Q: What surface does this nanobody cover on its target, a cytidyltransferase-like domain-containing protein from unclassified Candidatus Peregrinibacteria?

Target: MNKKILVMVFGTFDYLHAGHENLFRQARELGDEIIAVVAKDKTVKAIKGHSPDHSEKERIENLKATGWADQIVLGHHKDRTKAIKEFKPDVIALGYDQFAFTYRLEKLLMDIHLNTKIVRLKPYRPDIYKSSILREKLIEESARVNV

Starting binder: EVQLVESGGGLVQAGDSLRLSCTASGRLSSNHSMAWFRQAPGKEREFVSVIDRSYGYTDYADSVRGRFSISADSAKNTVYLQMNSLKPEDTAVYYCAVWEYERVTPDVSIFQKIHWGQGTQVTVSS

Predicted complex (target, then binder):
């Protein structure tokens, strides 16, 4: 019997761009259904040192409008593993730059005895399509507008 | 087998600089990602910095950004962590790490495990 392959992706998804679209395209090739876990505002601030420009509700709504994922859920700040325990994905697909999170997932999957595969996705134009780069460029653009 | 050997730790004063090195040997591919983590007494091991040779990516934890610099010498399969403006809160055992992936197709790499070194102690006195 063929089991549907559940793919889980994680992200902030603050400024949706072609890099995010490429990420979901890659994830679609790994399985039958995609669950996107959107980081809470508090989680982003704790990890990146600043809050996202869009609220977690806005980020979910914006991602939903794309149709890139089959299911979109809000992550948990204190227990980032809760979505993994709940949905038990077959594949977790991570961006090419998610080394610290890969470390946390290795420990988690061993502790809870899941056979989930962790897949490292290829980047799409990482010199252009990264939220921190886009945020810096938007700040620079705002400064230039007053000149 | 994979072996990671850290060196360069020691006791220094606040404001000083220190340079750590990590040399990988064994069956690792030359394009592995190498990173530094640290663990202070009574705390969880935490990410410090990473250099990824596959895509030319580097990153830093916010607590060290602007003070620490990671670099690599591919000829020696060695990664360096330059630590400037050291603070007492930087006191920890520093670990070198390498992520192992198995490429199953040209487009799919499956994470296998993280390989760790034995660690090198860095102590920063006030």
């Amino acid at each position: 019997m063929n089991k549907k392959i559940l793919v889980m992706v994680f992200g902030t998804f603050d400024y949706l761009h072609a890099g995010h679209e490429n990420l979901f395209r890659q994830a679609r090739e790994l399985g039958d259904e995609i669950i996107a876990v959107v980081a809470k505002d508090k989680t982003v601030k704790a990890i990146k040192g600043h809050s996202p420009d869009h609220s977690e509700k806005e980020r979910i709504e914006n991602l939903k409008a794309t149709g890139w994922a089959d299911q979109i859920v809000l992550g948990h700040h204190k227990d980032r593993t809760k979505a993994i325990k709940e949905f038990k994905p077959d594949v977790i697909a991570l961006g090419y730059d998610q080394f610290a999170f890969t470390y946390r997932l290795e420990k988690l999957l061993m502790d809870i005895h899941l056979n989930t595969k962790i897949v490292r996705l290829k980047p799409y134009r990482p010199d252009i399509y990264k939220s921190s780069i886009l945020r810096e460029k938007l700040i620079e653009e705002s400064a230039r507008v007053n000149v | 087998e994979v072996q990671l050997v850290e060196s360069g730790g020691g006791l220094v004063q606040a404001g000083d600089s220190l340079r750590l090195s990590c040399t990988a040997s064994g069956r690792l591919s030359s394009n592995h990602s190498m990173a530094w983590f640290r663990q202070a007494p009574g705390k969880e091991r935490e990410f410090v910095s990473v250099i990824d040779r596959s895509y030319g990516y580097t990153d830093y934890a916010d607590s060290v950004r602007g003070r620490f610099s990671i670099s690599a010498d591919s000829a020696k399969n060695t990664v360096y962590l330059q630590m400037n403006s050291l603070k007492p809160e930087d006191t920890a055992v520093y670990y070198c790490a390498v992520w192992e992936y198995e490429r199953v197709t040209p487009d799919v790499s499956i994470f296998q495990k993280i390989h760790w070194g034995q660690g090198t102690q860095v102590t920063v006195s006030s």

A: It covers a helical patch bearing target F99, T102, Y103 and E106, the strand from K117 to R120, and adjoining loops. Numbering is sequential along each chain, with no antibody scheme. All structures and binding outcomes here are computed, not measured.

Q: Would Y55G, W99F and D107G disrupt binding?

A: No, they are predicted to enhance it, and this mutant becomes the running best. In CDR3, binder F99 still rests against target F99 and T102, though without tryptophan's hydrogen bond. G107 trades a salt bridge to target K122 for a backbone hydrogen bond, while G55 in CDR2 gives up its contacts. The pose shifts, so no single change can take credit.

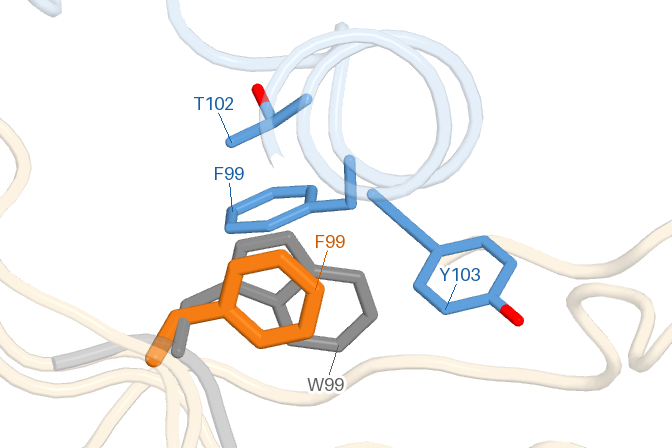
W99F beside target F99, T102 and Y103, with the old side chain gray, the new orange and the target blue. In every panel, a dashed line is a polar contact in that particular model; only those that persist from model to model count as bonds in the text.

Q: If the running best acquires S33Q, V108N and S109R, which way does binding move?

A: Downward, the predictions suggest. In CDR1, Q33 loses serine's hydrogen bond to target R120. N108 settles against target V119, and R109 keeps its backbone bond to R120 but brings two positive charges together, a plausible cost.

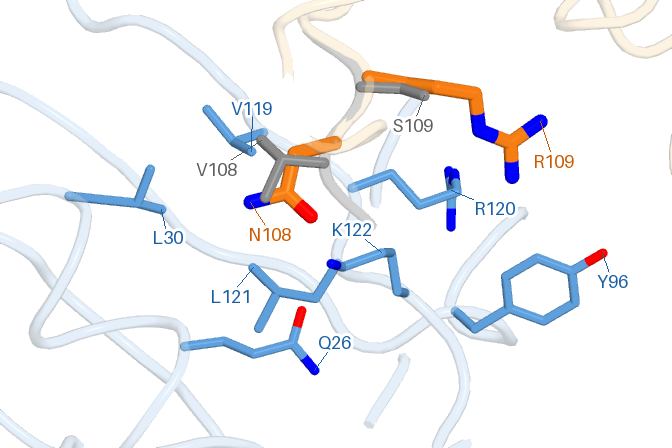
V108N and S109R near target V119, R120 and K122.

Q: Is the Y57E, P106G, I110D mutant worse at binding than the running best?

A: Yes, it is predicted to be far worse, with no reliable complex. Binder Y57 in CDR2 had lain against target Y96, D97 and F99, so glutamate may sacrifice ring packing while adding charge near D97. The two CDR3 residues had only grazed the target.

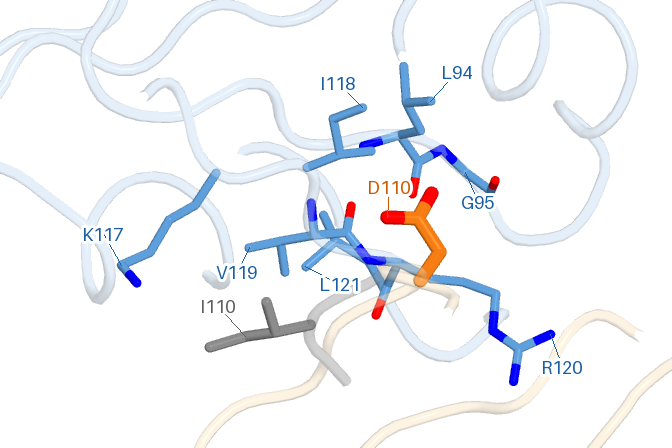
I110D, overlaid on the earlier pose, near target K117, I118 and V119.

Q: Do Y57I and F111Y leave affinity intact?

A: No, predicted affinity drops sharply. I57 touches target Y96 and P123 but loses D97 and F99. In CDR3, Y111 keeps phenylalanine's contacts and adds a hydrogen bond to target E106. That makes position 57 the likelier culprit, though burying the new hydroxyl could also cost something.

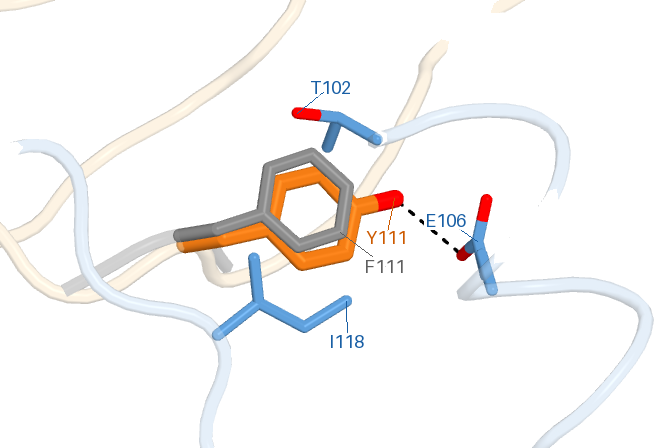
F111Y among target T102, E106 and I118.

Q: How would G55Y and T105R change the interaction?

A: They would strengthen it in the model, giving a new running best. The restored tyrosine spreads across target Y96, R120, K122 and P123, where glycine made no lasting contact. R105 in CDR3 merely brushes target E29 and L30. The pose shifts, and salt bridges link binder D52 to target R120 and binder E44 to target R104. The ring's added coverage plausibly helps.

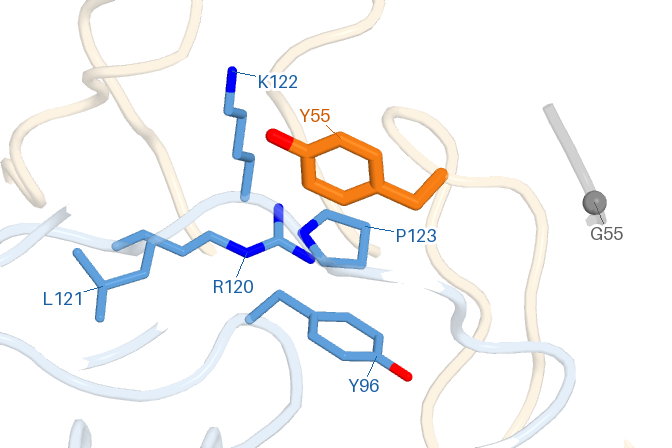
G55Y near target Y96, R120, K122 and P123, with the old binder overlaid on the new pose.

Q: Would S54I, S109Y and Q112K disrupt binding?

A: No, modelled binding improves, and all three are carried forward. The contacts don't explain why. I54 in CDR2 skims target R120 as serine did, Y109 keeps the same backbone bond to it, and CDR3 position 112 stays clear of the target.

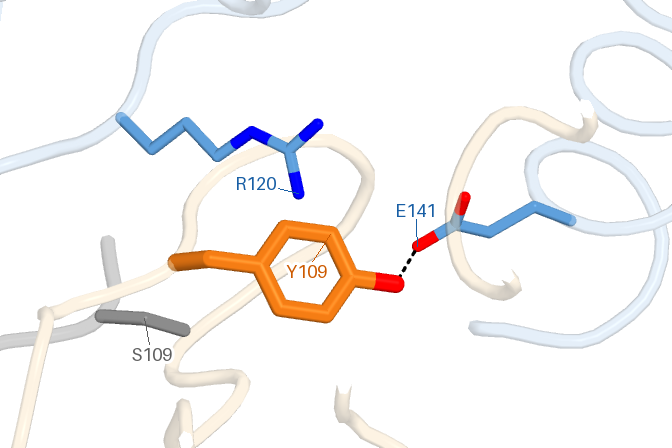
S109Y with target R120 and E141.

Q: Suppose the running best gains Y55E, F99L and P106K. Where does binding go?

A: Steeply downward, by prediction. E55 leaves the tyrosine's patch and, like the newly engaged K106, meets target Y129 in a shifted pose. Binder L99 holds target F99 but loses T102. Removing both rings probably loosens the fit.

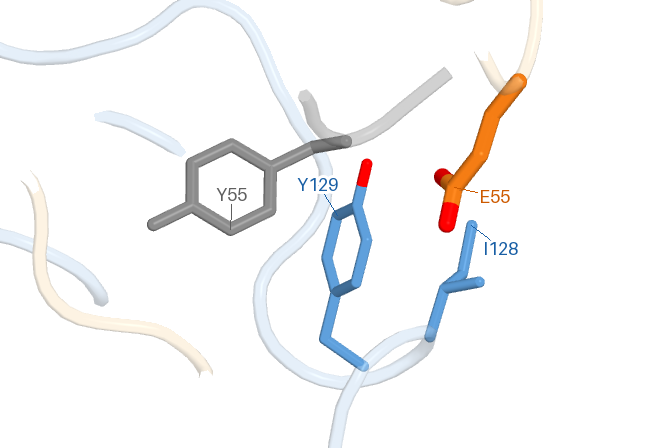
Y55E near target I128 and Y129, with the old binder overlaid on the new pose.

Q: Does the S33I, Y57I, I114G mutant bind worse than the running best?

A: Yes, much worse in the prediction, which finds no convincing placement. Binder S33 had touched target F99, Y57 had hydrogen-bonded to the backbone of target Y96, and I114 in CDR3 had leaned on target Y103 and E106. Isoleucine lacks tyrosine's hydroxyl and glycine has no side chain to pack, so several supports may go at once.

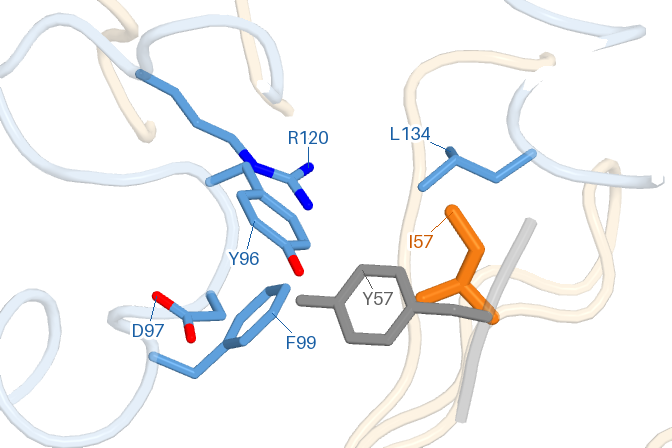
Y57I, overlaid on the earlier pose, near target Y96, D97 and F99.

Q: Is affinity preserved with D52E and I54T?

A: No, computed affinity drops. E52 in CDR2 keeps both the salt bridge to target R120 and the contact with target F99, while T54 loses a faint touch on R120. Nearby, binder Y55 loses target K122 and Y57 loses its hydrogen bond. The longer acid may nudge the loop out of place.

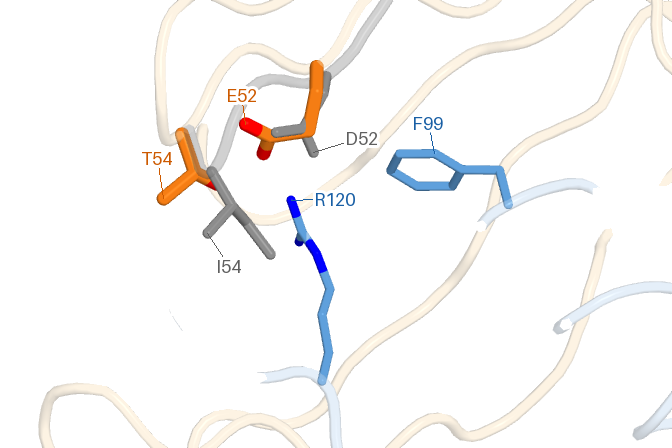
D52E and I54T beside target F99 and R120.

Q: What would S33L, R103I and G107R do to the interaction?

A: They are expected to weaken it greatly, and no dependable pose emerges. Leucine may crowd target F99 where serine fitted, and R107 would put a positive charge where glycine grazed target R120 and K122. Binder R103 in CDR3 had no stable contact to lose.

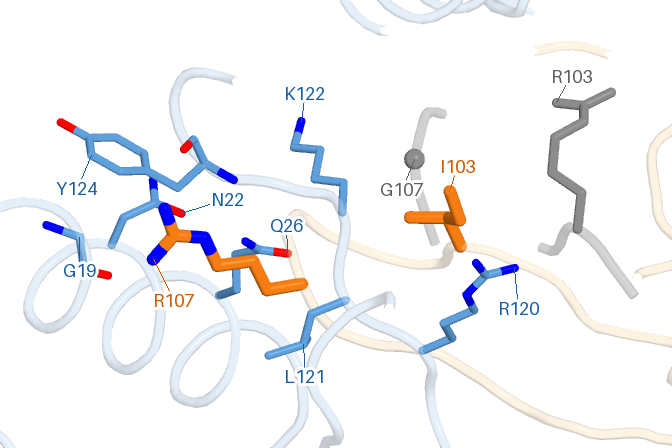
G107R and R103I, overlaid on the earlier pose, near target Q26, R120 and K122.

Q: Would I54M, Y57L and Y101K disrupt binding?

A: Yes, severely, according to the model, which cannot place this mutant with confidence. Binder I54 had only a light contact, but L57 removes the ring beside target Y96 and D97. In CDR3, K101 replaces a ring lying against target R120 with a charge likely to repel it.

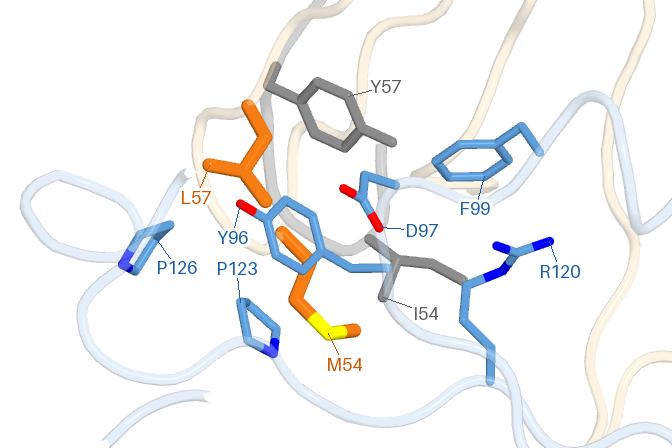
Y57L and I54M near target Y96, D97, F99 and R120.

Q: If the running best takes on F99M and Y101F, which way does binding move?

A: Far downward, the model says. Binder M99 retains target F99 but loses T102, as leucine did, which suggests that a ring fills this space better. F101 stays on target R120 and also reaches target F99, though losing its hydroxyl could matter too.

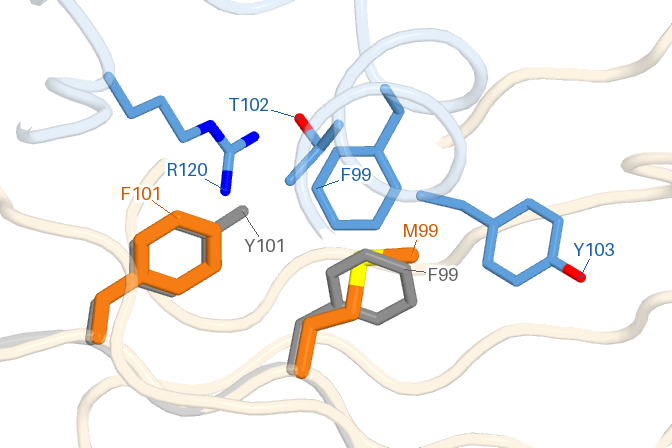
F99M and Y101F among target F99, T102, Y103 and R120.

Q: Is the F99W, Y101E mutant a worse binder than the running best?

A: Yes, far worse by prediction. W99 keeps phenylalanine's contacts and adds target R120, and E101 forms salt bridges with target R120 and K122. But the pose shifts, pulling binder R45 off target Y103 and binder F47 and D52 off target F99. The new charge pairs apparently cannot repay the lost packing.

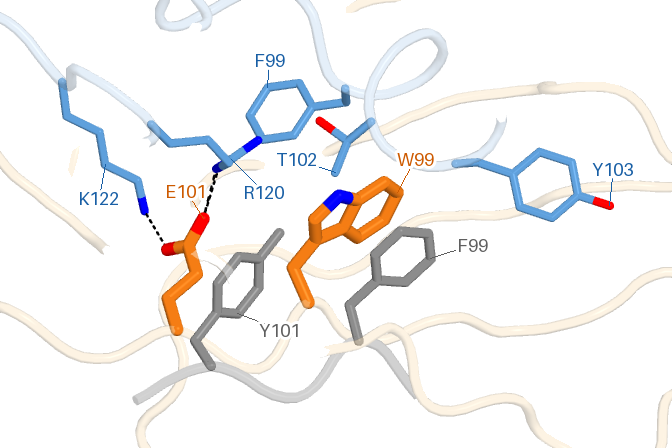
F99W and Y101E near target F99, T102, R120 and K122.

Q: Do Y101I, Y109L and I114L leave affinity intact?

A: No, predicted affinity falls steeply, with no trustworthy complex. Binder Y101 and Y109 had met target R120 through packing and a backbone bond respectively, and I114 had rested on target Y103 and E106. The replacements are all hydrophobic, so shape or aromatic character may be what is missing.

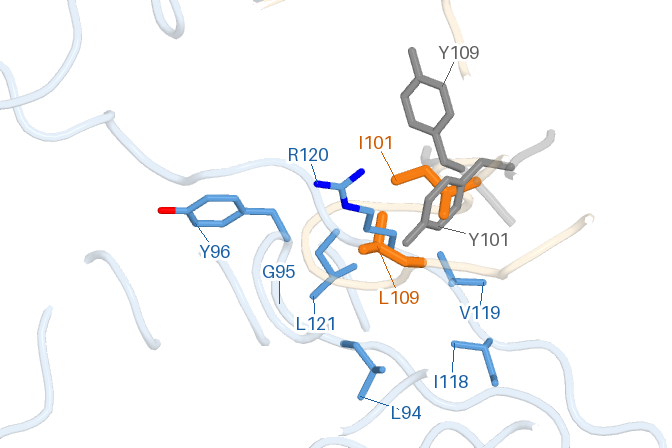
Y109L and Y101I, overlaid on the earlier pose, near target Y96, V119 and R120.

Q: How would G107N and F111S change the interaction?

A: They would weaken it greatly in the model. N107 presses on target K122, which glycine only brushed. S111 keeps the backbone bond to target I118 and hydrogen-bonds to target E106, but loses the ring's packing on T102 and E106. A small polar side chain probably leaves a gap.

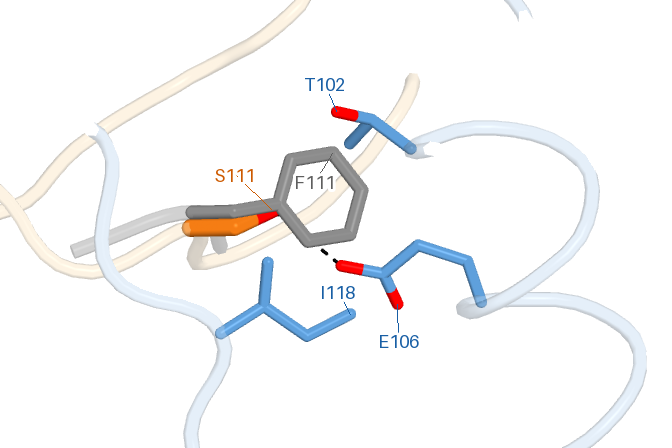
F111S beside target T102, E106 and I118.

Q: Which design comes out best overall?

A: The one carrying W99F, D107G, T105R, S54I, S109Y and Q112K, with Y55 restored. It is predicted to bind far better than the start, with a confidently modelled interface.

Final binder: EVQLVESGGGLVQAGDSLRLSCTASGRLSSNHSMAWFRQAPGKEREFVSVIDRIYGYTDYADSVRGRFSISADSAKNTVYLQMNSLKPEDTAVYYCAVFEYERVRPGVYIFKKIHWGQGTQVTVSS

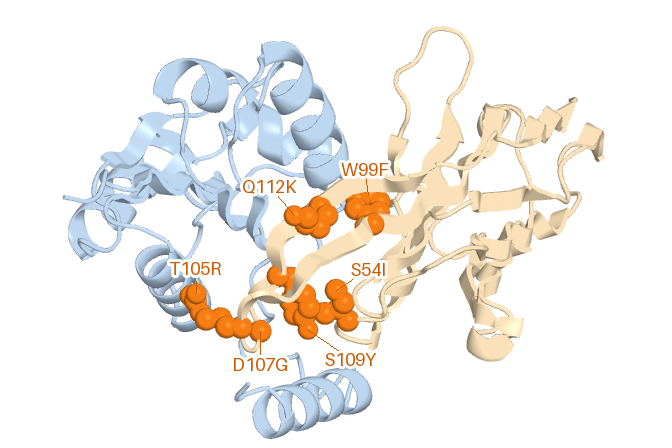
The whole final complex, with the target pale blue, the binder pale orange and side chains that differ from the start as orange spheres.

Q: What does this target want from a binder?

A: The predictions favor aromatic packing, though changes always came in groups, so individual preferences are inferences. They favor phenylalanine at binder 99 and 111, flanking target T102, and tyrosine at 55, 57 and 101, around target Y96 and R120. Binder F47 and V50 help enclose target F99, while F37, R45, I114 and W116 cover target Y103. A short acid at binder 52 pairs with target R120, and backbone bonds from 109 and 111 hold the target's strand.

The predictions argue against bulk at binder 33, larger replacements for G107, positive charges beside target R120, and trading the packed rings for aliphatic or polar side chains, even when that gains a hydrogen bond or salt bridge.